Interviewer: A methionine lies along a target helix, near two alanines and a leucine, offering a nonpolar surface to a binder. The target is a DUF86 domain-containing protein from Oscillospiraceae, and the starting design is a 66-residue minibinder.

Target sequence: MRNCPNADIDVLRHILKYCSNIAELISRFGNDIEVFKTDLAFRDSVSMNILQIGELTGHLSEEYRQSTKSHMPWPAIKAMRNLFAHNYGQMNLSVIWSTATENIPQLKAFCEAEISKAAPENDNDEDIDI

Starting design: QISLEEAAQEIAKEFEARDLSEEGYEVAVEEAVLLLLLKFPDVDEDDPEAQEALQIVRDFLDELFQ

Predicted structure:
């Protein structure tokens, strides 16, 4: 009864939300690292969303992370979360920017694909035969 | 076709060129882990080859902070 491949998919839905937030922030503020370096609201908002993504990857089952590791840099995402949690104000902004603009779009697309495969829209009434 | 060891050496060189005085040793190590794993997304931090490469970075950082 506890067999939940959907539990990992639920985590991916939350990750997707934070990935989408980052994409929206880049669209709103501009895809320009110089703006990112000088605007604290932009920088802090992107950083907070990356931290949330890193926390959520820890909720994925180890089996799921191992089976998908050739497609997603889960260890790098965990390393980014650790760096933010420990040393938020001291980080190299170019590293954060590179993650947000190069890796997060790949994670977003991965989440979308996995969620789409796992959620066929069926009306699955288990108590049809009452 | 850069190897994990060559990437680790390049990361260490970039750190040598930066002013790390405010970051400190442990922050630099954690950034190096991130930078290495971003370049090699198929690599697990626990893989023996990744551990060897991370040790190369630690050795360079030890010298920089002495």
């Amino acid at each position: 009864m506890r067999n939940c491949p959907n539990a990992d998919i639920d985590v991916l839905r939350h990750i997707l939300k934070y990935c989408s937030n980052i994409a929206e922030l880049i669209s709103r503020f501009g895809n320009d690292i110089e703006v990112f370096k000088t605007d604290l609201a932009f920088r802090d908002s992107v950083s907070m969303n990356i931290l949330q993504i890193g926390e959520l990857t820890g909720h994925l089952s180890e089996e799921y992370r191992q089976s998908t590791k050739s497609h997603m840099p889960w260890p790098a995402i965990k390393a980014m979360r650790n760096l933010f949690a420990h040393n938020y104000g001291q980080m190299n902004l170019s590293v954060i920017w590179s993650t947000a603009t190069e890796n997060i779009p790949q994670l977003k697309a991965f989440c979308e694909a996995e969620i789409s495969k796992a959620a066929p829209e069926n009306d699955n009434d288990e108590d049809i035969d009452i | 076709q850069i190897s994990l060891e060559e990437a680790a050496q390049e990361i260490a060189k970039e750190f040598e060129a930066r002013d790390l005085s405010e970051e400190g040793y442990e922050v630099a190590v954690e950034e190096a882990v991130l930078l290495l794993l971003l370049k090699f997304p198929d690599v697990d931090e626990d893989d023996p080859e990744a551990q060897e490469a991370l040790q190369i970075v630690r050795d360079f950082l030890d010298e920089l902070f002495q």

How do they meet?

Designer: All structures and outcomes here are computed predictions, and none is an experimental measurement. Residues numbered above 66 are the target's, and every lower number we discuss is the binder's. From the binder's second helix, Leu34 rests against that methionine, Met80, along with Ala76 and Ala79. Leu37 covers Pro75 and Ala76, Leu38 also meets Ala76, and Glu31 lies against Leu83. Val27 touches Asn87, while Glu30 hydrogen-bonds to His86 and Asn87. In the following loop, Pro41 meets Pro73.

Interviewer: What does V27K do in the second helix?

Designer: It underperforms the starting design in silico. Valine rests against Asn87, whereas the lysine variant has no reliable placement on the target. A long, charged side chain may fit poorly here, so the start remains the working design.

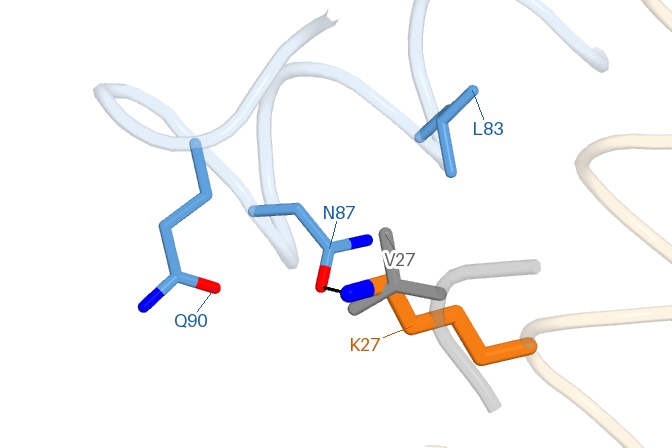
V27K is shown with the old side chain in gray, the new one in orange, and target residues Leu83, Asn87 and Gln90 in blue. In every panel, a dashed line is a polar contact in that particular model; the description keeps to bonds found in a majority of the models.

Interviewer: And E23A, in a loop?

Designer: It is predicted to be tolerated, with no real change, and is not kept. Glu23 only grazes Gln90, and alanine makes no lasting contact, which suggests that this side chain contributes little.

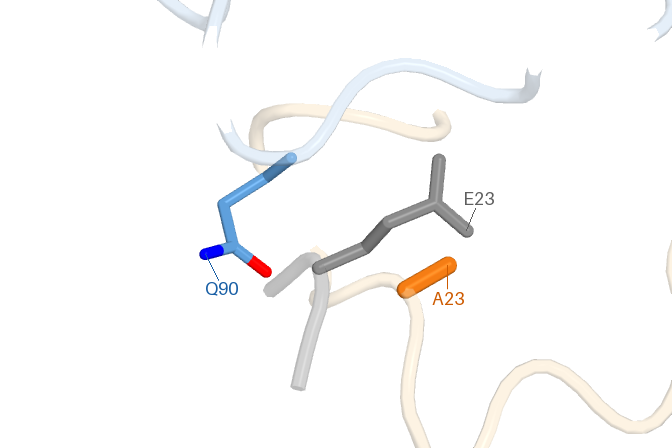
E23A is shown beside target Gln90.

Interviewer: How does V27T fare?

Designer: It is expected to help, and it becomes the working design. Threonine is about the size of valine and still rests against Asn87, but it also forms a hydrogen bond there. A compact, less greasy residue may suit this polar neighbor.

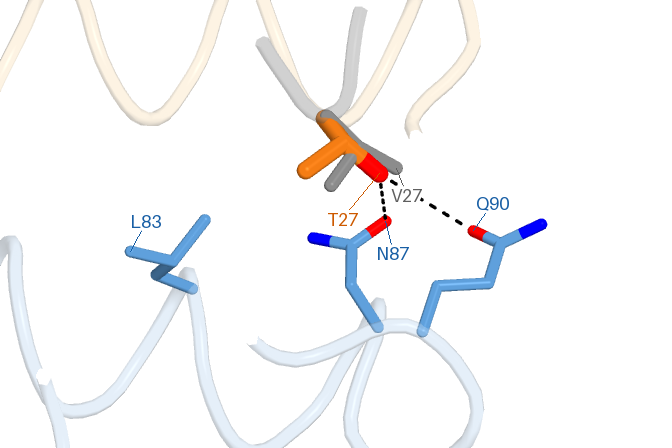
V27T appears with target Leu83, Asn87 and Gln90.

Interviewer: What about T27N+L38I, both in that helix?

Designer: The pair is expected to hurt and is dropped. Asn27 touches Asn87 without the hydrogen bond, and Ile38 only brushes Ala76, where leucine sits snugly. Either substitution could be responsible.

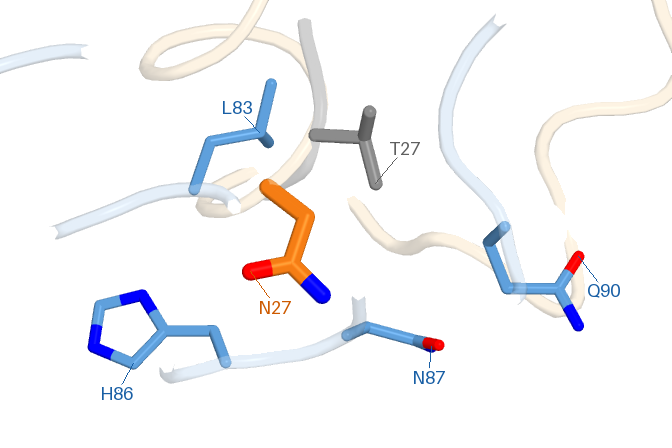
T27N is drawn with target Leu83, His86, Asn87 and Gln90.

Interviewer: What comes of the loop substitution R18Q?

Designer: This variant underperforms the working design in silico. Arg18 has no steady partner on the target at this stage, while glutamine hydrogen-bonds to Asn92, and Glu31 gains a bond to the Asn92 backbone. Those gains do not explain the result. Arginine stays.

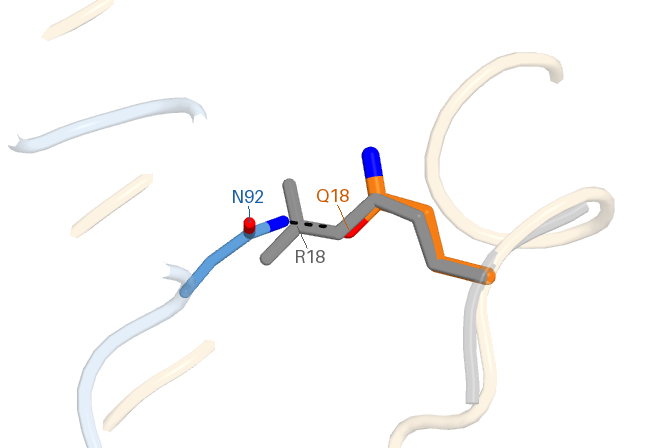
R18Q is shown near target Asn92, with the old binder laid onto the new pose.

Interviewer: What happens with T27A?

Designer: It comes out about level in silico, so threonine stays. Alanine keeps the contact with Asn87 but loses the hydrogen bond. That bond therefore seems dispensable, and it cannot by itself explain why threonine does better than valine.

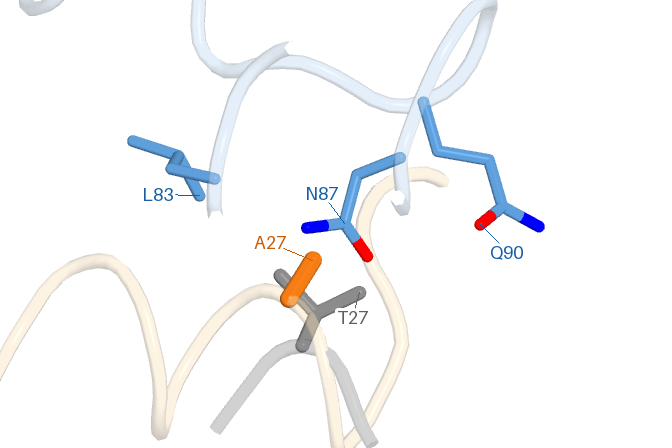
T27A is pictured with target Leu83, Asn87 and Gln90.

Interviewer: And P41L, in the loop after the helix?

Designer: It is predicted to be severely damaging and is discarded. In the working design Pro41 only skims Lys69 and Pro75, yet with leucine no dependable complex emerges. Proline restricts the backbone, so its value may lie in shaping the loop.

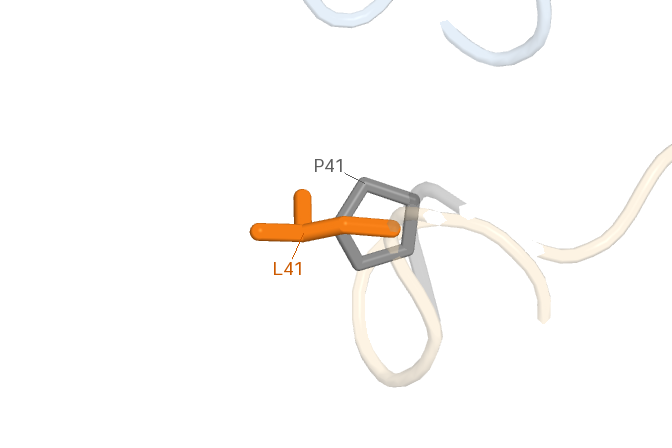
P41L is shown with the variant laid onto the earlier design's pose and no target residue near enough to draw.

Interviewer: How about E30M, within the helix?

Designer: The prediction is neutral, and the working design is unchanged. Glu30 lies against Leu83 and His86 and hydrogen-bonds to His86 and Asn87. Methionine gives up those bonds and rests on Asn82 and Leu83. Either its packing compensates, or the bonds are worth little, as is common where water competes for them.

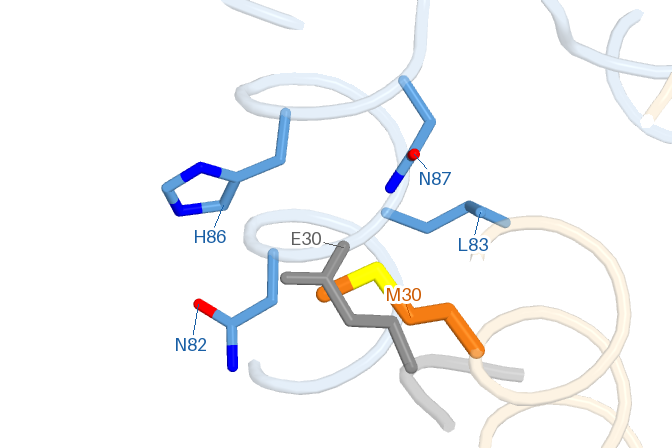
E30M appears among target Asn82, Leu83, His86 and Asn87.

Interviewer: What does D42Y do in the loop?

Designer: It is expected to hurt, so aspartate remains. Asp42 just reaches Lys69, while tyrosine settles against His71. Leu38 gains Asn103, but both Leu34 and Leu38 lose Ala76. The new loop contact may come at the cost of the helix's seating.

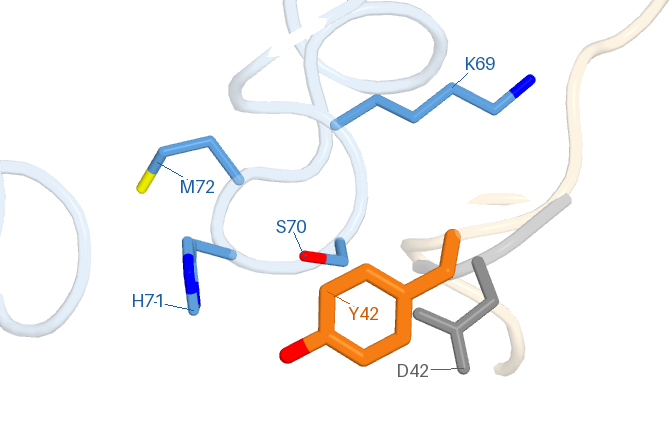
D42Y is shown with target Lys69, Ser70, His71 and Met72, with the old binder overlaid on the new pose.

Interviewer: And L37K, back in the helix?

Designer: It underperforms by a wide margin in silico and is not kept. Leucine covers Pro75 and Ala76, and with lysine the binder cannot be placed with confidence. Those nonpolar target side chains offer nothing to balance a charge, which is a plausible cause.

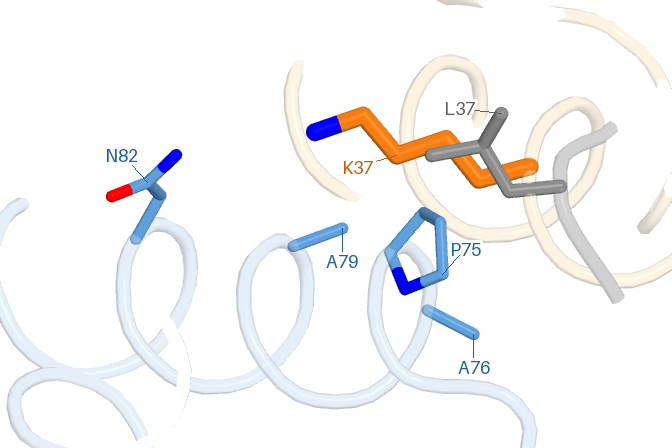
L37K is drawn on the earlier design's pose with target Pro75, Ala76, Ala79 and Asn82.

Interviewer: What about V33A+D42L, spanning helix and loop?

Designer: Together they are predicted to be very damaging, and both are dropped. Val33 has only a glancing contact with Ala79, as Asp42 does with Lys69, yet the variant has no trustworthy bound arrangement. The binder's own structure may suffer, though the two effects cannot be separated.

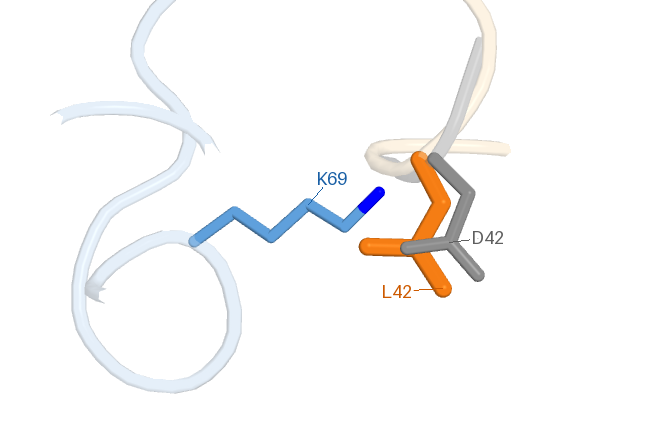
D42L is shown near target Lys69, with the variant overlaid on the earlier design's pose.

Interviewer: How does L37M+L38F compare?

Designer: It underperforms in silico, so both leucines stay. Met37 still covers Pro75 and Ala76, and Phe38 touches Asn103 as well as Ala76. Val33 gains Ala79, while Leu34 trades Ala76 for Leu83. The helix seems to sit differently, but neither substitution can be singled out.

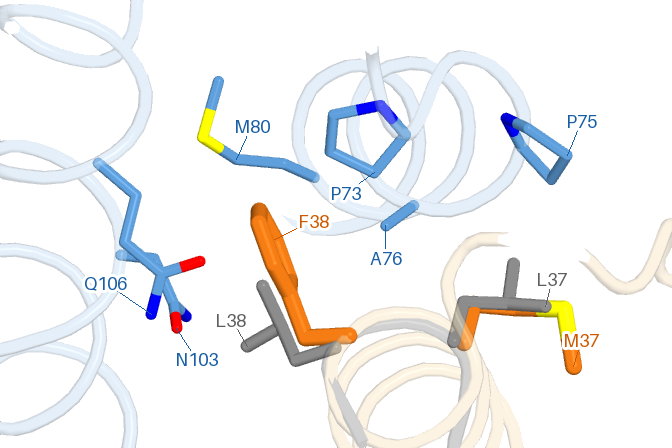
L37M+L38F appears with target Pro73, Pro75, Ala76, Met80, Asn103 and Gln106, with the old binder laid onto the new pose.

Interviewer: And E30A+P41L?

Designer: This pair is expected to hurt greatly and is set aside. No credible complex remains in which to trace Glu30's former bonds or Pro41's light contacts. P41L alone does similar harm, so this says little about alanine at position 30.

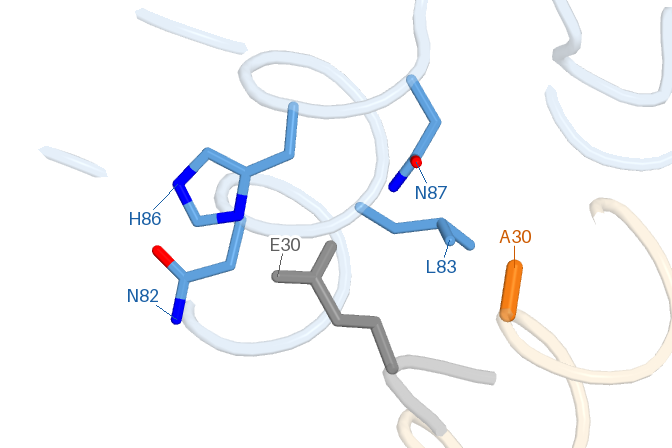
E30A is drawn on the earlier design's pose with target Asn82, Leu83, His86 and Asn87.

Interviewer: What does L34I do, midway along the helix?

Designer: It is predicted to be highly damaging and is not adopted. Leucine fits against Ala76, Ala79 and Met80, but its isomer leaves the binder's position uncertain. Isoleucine branches closer to the backbone, so shape seems to matter here beyond hydrophobicity.

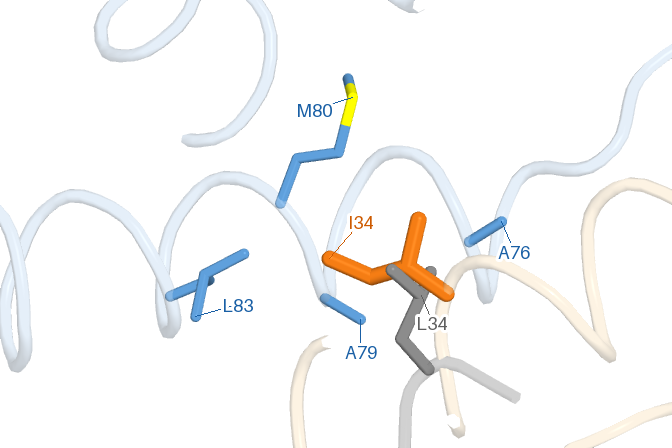
L34I is pictured with target Ala76, Ala79, Met80 and Leu83.

Interviewer: And L34F?

Designer: It outperforms the working design in silico and is carried forward with V27T. Phenylalanine keeps Ala79 and Met80, gives up Ala76 and reaches Leu83 and Val95, while Leu38 gains Asn103. The broad ring probably covers this nonpolar patch more fully.

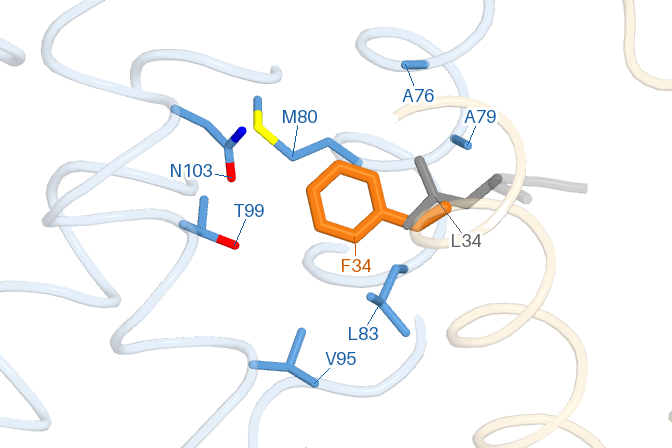
L34F is shown among target Ala76, Ala79, Met80, Leu83, Val95, Thr99 and Asn103.

Interviewer: What happens with L37Y?

Designer: That substitution is expected to hurt, and Leu37 stays. Tyrosine covers the same Pro75 and Ala76. Elsewhere, Thr27 bonds to Gln90, Glu45 forms a salt bridge with Lys78, and Glu31 bonds to the Asn92 backbone while losing Val95. The contacts give no clear explanation, though the bulkier, more polar ring may suit this spot less well.

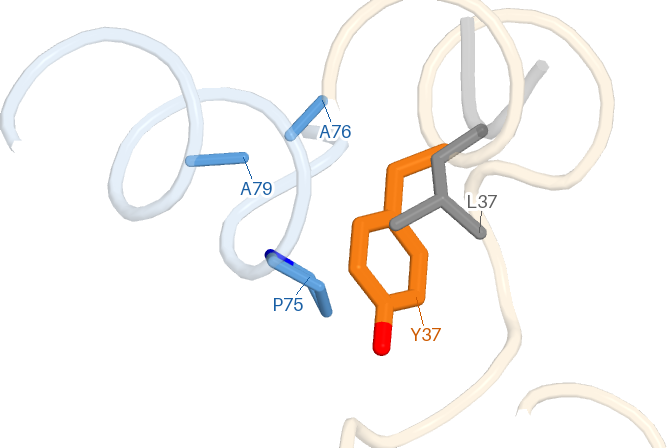
L37Y appears beside target Pro75, Ala76 and Ala79.

Interviewer: How about E31K+L37A, both in the helix?

Designer: It underperforms heavily in silico and is discarded. In the working design Glu31 lies against Leu83 and Val95, and Leu37 against Pro75 and Ala76, but the variant finds no convincing placement. The charge reversal, the loss of nonpolar bulk or both could be responsible.

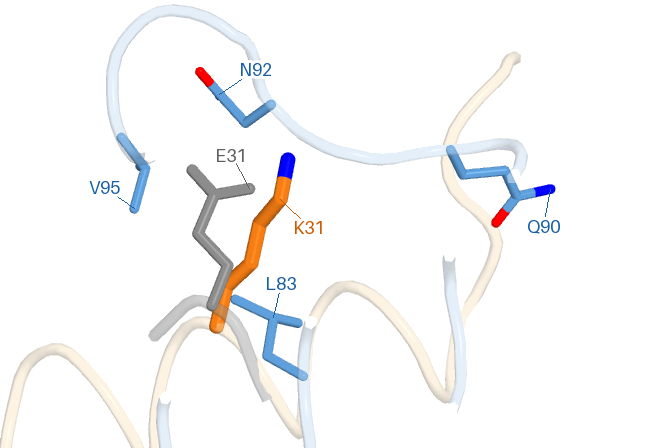
E31K is drawn on the earlier design's pose with target Leu83, Gln90, Asn92 and Val95.

Interviewer: What comes of E30G+L38W?

Designer: The pair is predicted to be advantageous and joins the working design. Trp38 keeps leucine's contacts with Ala76 and Asn103, adds Pro73, Ile77 and Gln106, and hydrogen-bonds to Gln106. Gly30 loses glutamate's bonds and scarcely reaches Leu83. Thr27 gains a bond to Gln90 and Glu31 to the Asn92 backbone, while Phe34 leaves Ala79 and Leu83. Tryptophan's large ring and polar NH plausibly suit this mixed surface, but neither substitution appears alone, so the credit belongs to the pair.

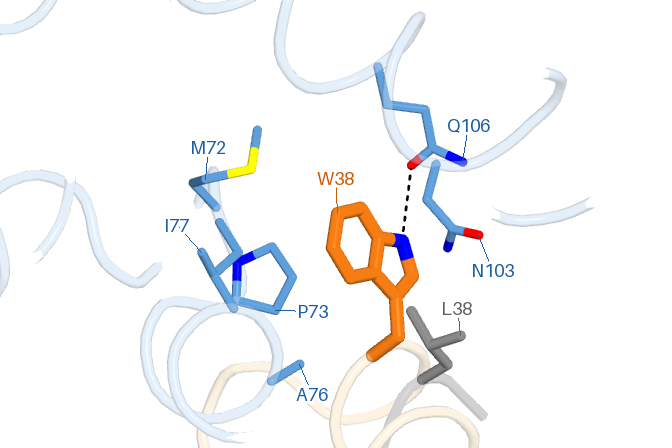
L38W is shown with target Met72, Pro73, Ala76, Ile77, Asn103 and Gln106.

Interviewer: And F34L in this setting?

Designer: Restoring leucine is expected to hurt, so phenylalanine stays. Phe34 now spans Ala76, Met80 and Thr99, whereas leucine reaches only Met80. The ring's extra reach appears to matter even with Trp38 present.

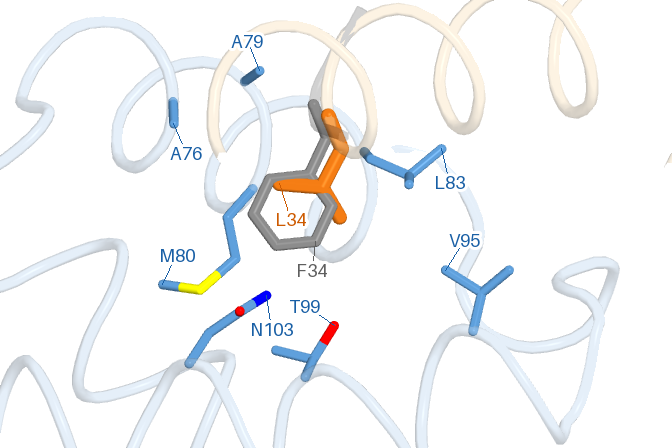
F34L is pictured among target Ala76, Ala79, Met80, Leu83, Val95, Thr99 and Asn103.

Interviewer: Which design is best overall?

Designer: The one carrying V27T+E30G+L34F+L38W, which far outperforms the start in silico and has a confidently predicted interface.

Final design: QISLEEAAQEIAKEFEARDLSEEGYETAVGEAVFLLLWKFPDVDEDDPEAQEALQIVRDFLDELFQ

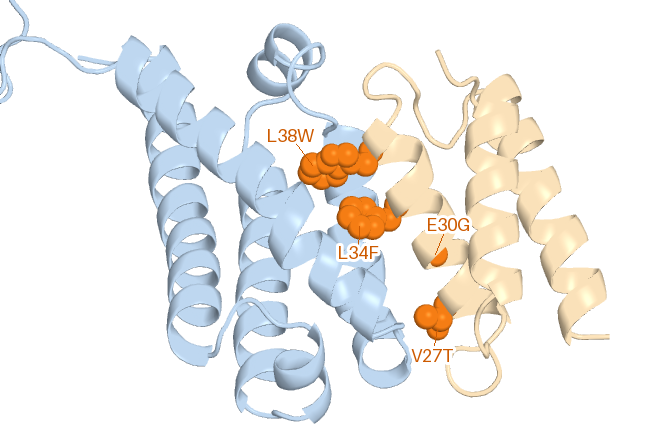
The whole final complex is shown with the target in pale blue, the binder in pale orange, and side chains that differ from the start as orange spheres.

Interviewer: What does this target want from a binder?

Designer: The predictions favor a helix with a carefully shaped nonpolar face. Position 34 does best with phenylalanine against Ala76, Met80 and Thr99, and position 37 with leucine over Pro75 and Ala76. Tryptophan at 38 reaches from Pro73 to Gln106, although its benefit is seen only together with Gly30.

Toward the more polar end, they favor a compact residue at 27. Threonine there bonds to Asn87 and Gln90 and touches Met91, though alanine does as well in an earlier design. Glu31 lies against Leu83 and Val95 and bonds to the Asn92 backbone. In the loops, the predictions support keeping Arg18, now against Asn92, as well as Pro41, against Pro73, and Asp42.

They disfavor lysine at 27 or 37, isoleucine at 34, tyrosine at 37 or 42, and leucine at 41. Added hydrogen bonds alone are a poor guide to predicted binding here, since some variants gain them and fall behind, while others lose them at no apparent cost.